A nanobody against a Caulobacteraceae SRPBCC protein

The target was an SRPBCC domain-containing protein from Caulobacteraceae, possibly one domain of a longer chain. The binding site lay mostly on its β-strands, where charged side chains surrounded several hydrophobic ones.

Target sequence: MAFRVEYRIGIKATSDAIWEVLSDLEFWGTWNPIHPKASGKIGIGQPLALRETIPGLPERDFNATVVEWVPRQQLIWAEKRGFMSRSVRYFEIEELDPGSCIFAIGEIFEGALGEVEGKRTKRVRKAAFEQLAEALRAKVEA

Starting nanobody: EVQLVESGGGVVQPGGSLRLSCVASRINYDFEFMAWYRQTPGNQRDWLATIRLSGTAKYADSVKGRFTVSRDNAKNTVYLQMNSLRPEDTALYYCRDVVRNYWGQGTLVTVSS

Residues are numbered sequentially along each chain, without an antibody numbering scheme. All structures and outcomes were computed, and none was confirmed by experiment. Every mutation was in the binder, and each design was compared with the working design, the best up to that point.

Design 1. Y29S in CDR1 and T56D in CDR2 replaced residues that only grazed target M1 and E94, respectively. Here the pair raised predicted binding, and this became the working design. Neither new residue held a steady contact, and binder R100 stopped packing on target E110 while keeping its salt bridge. The contacts did not explain the gain.

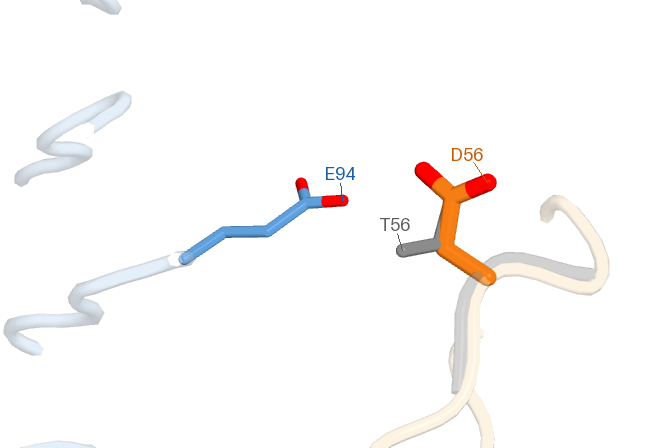
T56D near target E94, with the old side chain gray, the new one orange and target residues blue. Only one of the repeated predictions is pictured each time, with dashes for its possible hydrogen bonds; the description keeps to bonds found in a majority of the models.

Design 2. V99N and R100F altered CDR3. The valine had packed on target V88 and I108 and made a backbone hydrogen bond to R86, while the arginine had paired with target E110. With both mutations, the predicted result was a large loss of binding. No reliable pose emerged. Losing either the hydrophobic packing or the charge pair could have been responsible.

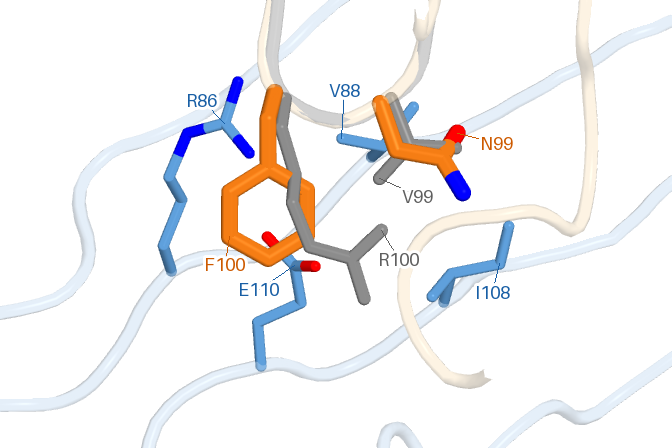
V99N and R100F overlaid on the earlier pose, beside target R86, V88, I108 and E110.

Design 3. D56S changed a CDR2 residue with no steady target contact. Upon this mutation, the complex was predicted to form less readily. The serine found no partner either, and binder R52 lost its hydrogen bond to target Y90, suggesting an indirect effect on the loop.

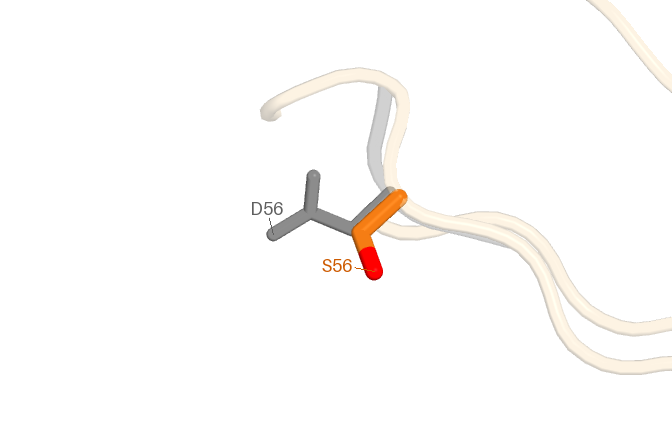
D56S, with no target residue near enough to draw.

Design 4. K58L replaced a CDR2 lysine that had packed on target E92 and hydrogen-bonded to the backbone of I93. The mutation was expected to weaken the complex. Leucine packed on target E94 instead, which apparently did not make up for the lost contacts in this setting.

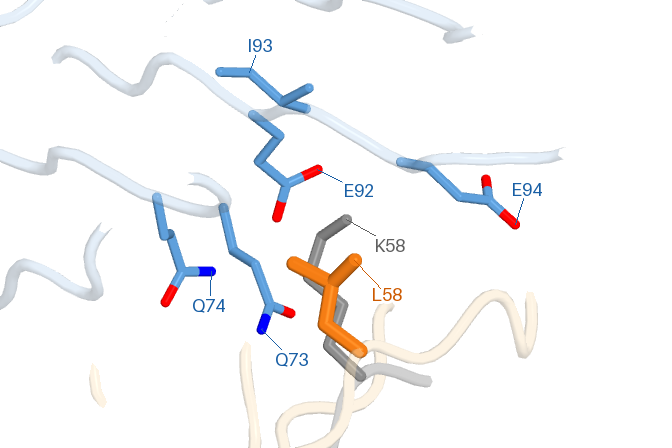
K58L among target Q73, Q74, E92, I93 and E94.

Design 5. D56S, A57T and K58L came together in CDR2. Of the old residues, only the lysine had steadily engaged the target, at E92 and I93. Here the combination raised predicted binding, and all three were carried forward.

Binder L58 now packed on both target E92 and E94, S56 brushed target R8, and T57 made no steady contact. Binder W47, V98 and V99 gained packing on target Q74, I76 and E110, respectively, while binder F33 left target E92. Since D56S and K58L had each fared worse alone, the stretch may have settled differently as a unit. A57T was never tested separately.

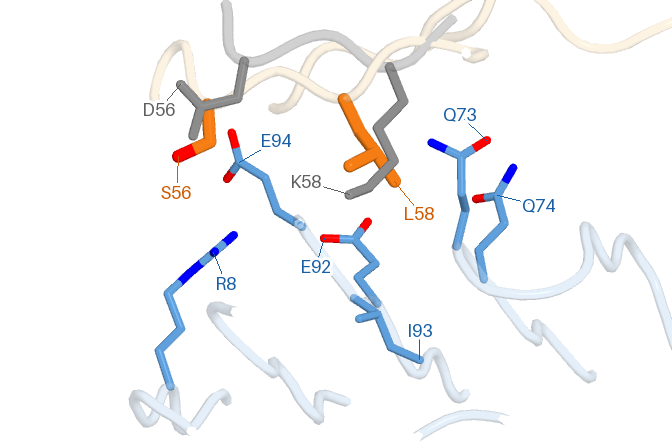
K58L and D56S beside target R8, Q74, E92 and E94.

Design 6. L58P, V99T and R100N affected CDR2 and CDR3. The leucine had rested on target E92 and E94, the valine on I108 and E110, and the arginine had formed a salt bridge with E110. For a binder taking on all three, the computed result was a severe loss of binding. Its placement was uncertain. Backbone strain from proline, added polarity and the missing charge were all plausible causes.

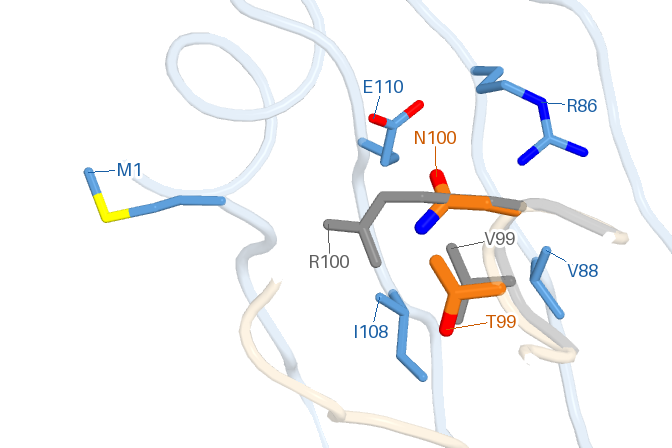
V99T and R100N superimposed on the earlier pose, near target R86, I108 and E110.

Design 7. S29Y restored the original CDR1 tyrosine where serine had made no steady contact. R52P replaced a CDR2 arginine that had formed salt bridges with target E6 and E92 and both packed on and hydrogen-bonded to Y90, despite the like-charged R4 nearby. Upon these mutations, the modelled complex formed far less readily, with no dependable pose. The starting design had accommodated the tyrosine, so R52P was the likelier cause.

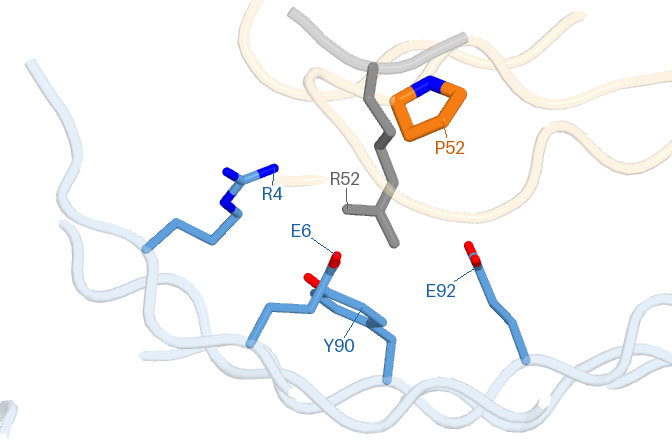
R52P laid onto the earlier pose, facing target R4, E6, Y90 and E92.

Design 8. N28E in CDR1 accompanied R52N and S54T in CDR2. The old asparagine and serine had lightly touched target M1 and R4, while the arginine had engaged E6, Y90 and E92. The set was expected to weaken the complex greatly. The binder could not be placed with confidence, perhaps because a short, neutral residue at 52 could not bridge the two glutamates.

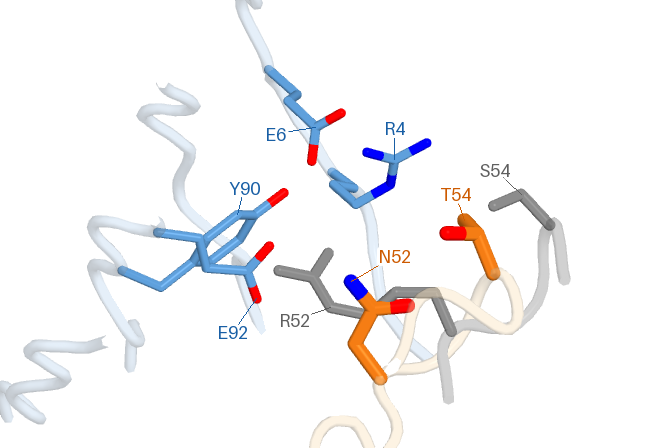
R52N and S54T near target R4, E6, Y90 and E92.

Design 9. D30I replaced a CDR1 aspartate that had packed on target M1 and hydrogen-bonded to the backbone of A2. V99Y enlarged the CDR3 residue lying against target I108 and E110. Here the pair sharply lowered predicted binding, leaving no trustworthy pose. Isoleucine could not supply the side-chain hydrogen bond, and tyrosine may have been too bulky.

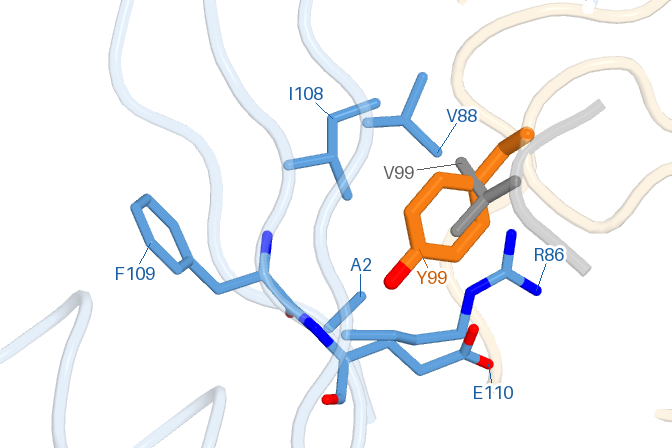
V99Y beside target R86, V88, I108 and E110.

Design 10. V98A trimmed a CDR3 valine that had packed on target I76. With this mutation, the predicted result was a large loss of binding. Alanine packed on target E68 instead, and binder Y37, W47 and V99 lost their packing on target E68, Q74 and I108, respectively. The valine's bulk probably helped seat the wider interface.

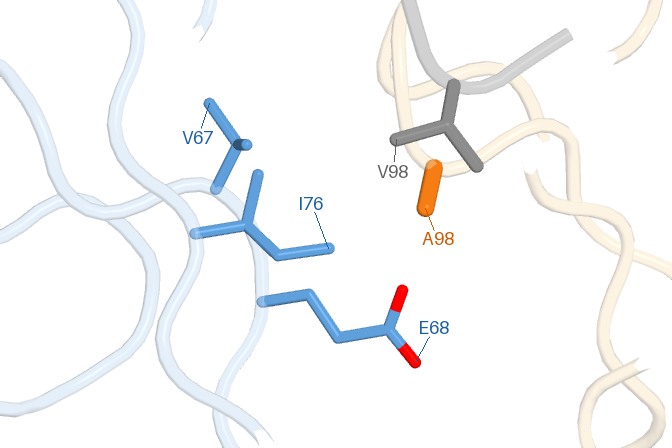
V98A near target V67, E68 and I76.

Design 11. S54L and Y59N both lay in CDR2. The serine had skimmed target R4, and the tyrosine's backbone had hydrogen-bonded to target Q73. Upon these mutations, the complex was predicted to form less readily.

N59 kept the backbone bond, while L54 had no steady contact. Binder F33 and L58 gained packing on target E92 and Q74, but binder D30 lost its bond to target A2, and binder W47 and V98 slipped off target Q74 and I76. That shift may have explained the loss.

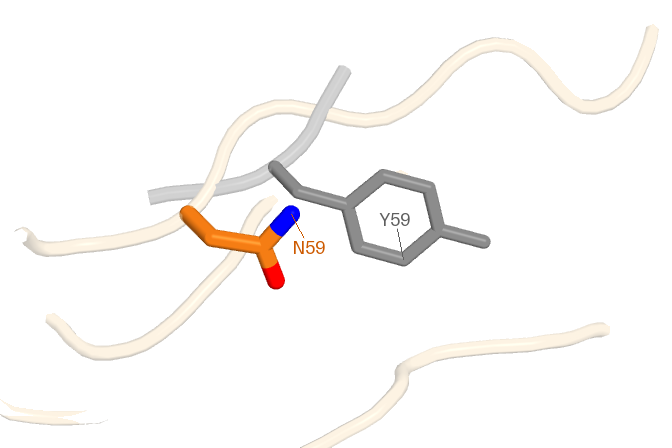
Y59N, with no target residue within drawing range.

Design 12. R52G and L58H in CDR2 were combined with R100K in CDR3. The old residues had engaged target E6, Y90 and E92; E92 and E94; and E110, respectively. The three were expected to weaken the complex severely. No convincing pose remained. Lysine preserved the charge at 100, whereas glycine erased the whole side chain at 52, making it the leading suspect.

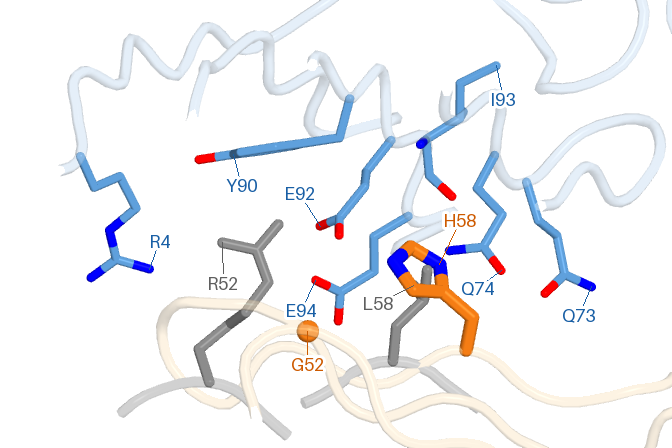
L58H and R52G beside target R4, Y90, E92 and E94.

Design 13. R100W alone replaced the CDR3 arginine that had packed on target E110 and formed a salt bridge with it. Here the mutation greatly lowered predicted binding, and the pose became unreliable. This isolated position 100 as sensitive, probably because a bulky, neutral ring could not substitute for the charge pair.

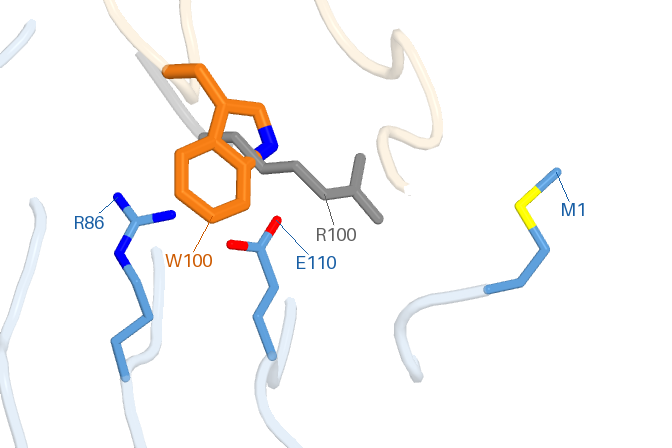
R100W near target M1, R86 and E110.

Design 14. D30Y replaced the CDR1 aspartate that had contacted target M1 and the backbone of A2. With tyrosine there, the computed result was a loss of binding. The ring packed on target A2 without the hydrogen bond. Binder F33 regained target E92, but binder W47, V98 and V99 lost packing on target Q74, I76 and I108, suggesting that the larger residue shifted the fit.

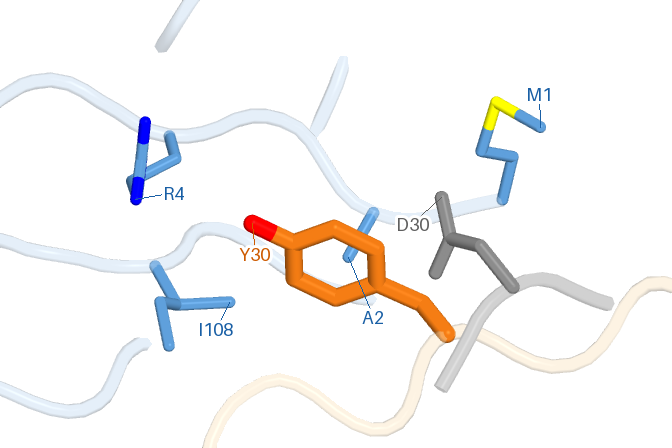
D30Y beside target M1, A2, R4 and I108.

Design 15. D30E lengthened the same aspartate, the partner of target M1 and A2, while retaining its charge. Upon this mutation, the modelled complex formed less readily. Glutamate packed on target M1 but missed the bond to A2. Binder F33 and L58 gained target E92 and Q74, while binder W47 and V98 lost target Q74 and I76. Aspartate's short reach seemed to matter, since charge alone was insufficient.

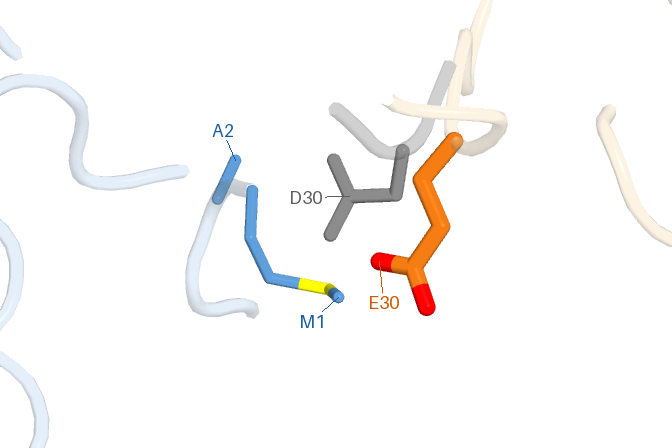
D30E next to target M1 and A2.

Design 16. F33L in CDR1 replaced a ring that had packed on target I76, Y90 and I108. V99T in CDR3 added polarity against target I108 and E110. The pair was expected to weaken the complex greatly. No reliable placement was found. Both mutations plausibly eroded the hydrophobic packing around target I108, though their effects could not be separated.

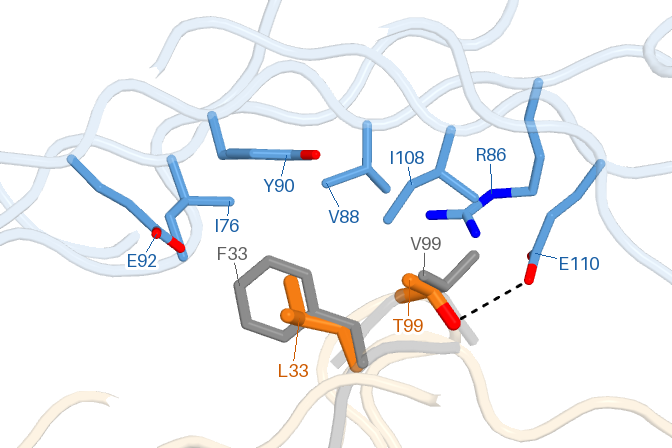
V99T and F33L among target I76, V88, Y90, I108 and E110.

Design 17. T50N changed a CDR2 threonine in only faint contact with target Q74. Here the mutation raised predicted binding and joined the working design. Asparagine hydrogen-bonded to target Q74, and binder L58 gained packing on that residue too. The amide probably had the reach and geometry to pair with glutamine.

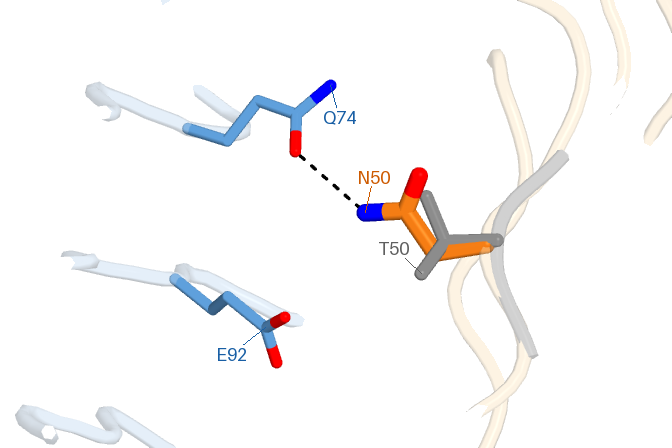
T50N near target Q74 and E92.

Design 18. R52H and Y59S altered CDR2, where the arginine had engaged target E6, Y90 and E92 and the tyrosine's backbone had bonded to target Q73. With both, the predicted result was a large loss of binding, and no credible pose. Serine could in principle retain a backbone bond, so suspicion fell on the shorter, largely neutral histidine.

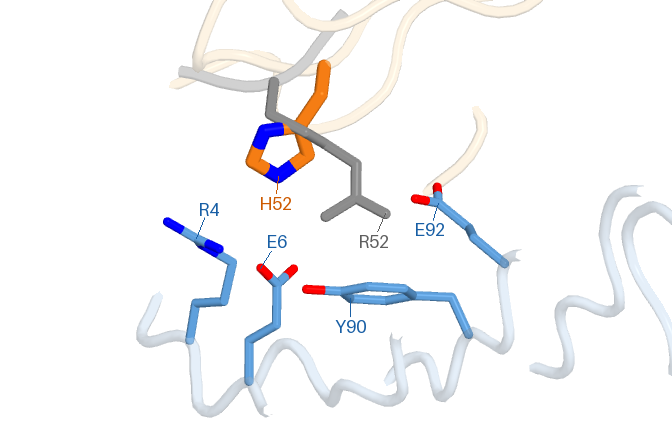
R52H facing target R4, E6, Y90 and E92.

Design 17 was the best overall, with a confidently modelled interface and far better predicted binding than the start. It carried Y29S, T50N, T56S, A57T and K58L, and its S56 hydrogen-bonded to target R8.

Final nanobody: EVQLVESGGGVVQPGGSLRLSCVASRINSDFEFMAWYRQTPGNQRDWLANIRLSGSTLYADSVKGRFTVSRDNAKNTVYLQMNSLRPEDTALYYCRDVVRNYWGQGTLVTVSS

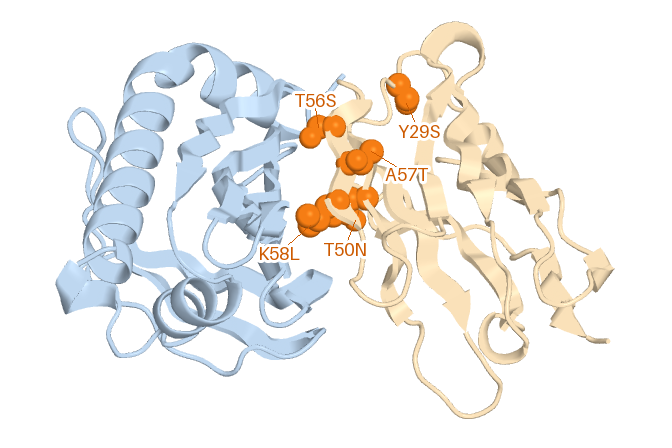
The final complex, with the target pale blue, the binder pale orange and side chains differing from the start as orange spheres.

The predictions favored a hydrophobic center, with aromatic binder F33 and compact V98 and V99 covering target I76, Y90 and I108. Around it they favored arginine at binder 52 for target E6 and E92, and at 100 for target E110. Positions 33, 52 and 99 were only changed alongside others, so their preferences were less certain. The untested binder pairings of E32 with target R4, D61 with target R72, and Y37 and R96 with target E68 persisted, as did binder W47 on target V70 and Q73.

At the edges, the predictions favored short polar partners: binder D30 for the backbone of target A2, and binder N50 for target Q74. Leucine at 58 was favored only together with S56 and T57. They argued against removing either arginine, shrinking V98, lengthening D30, or putting polar or bulky residues at 99.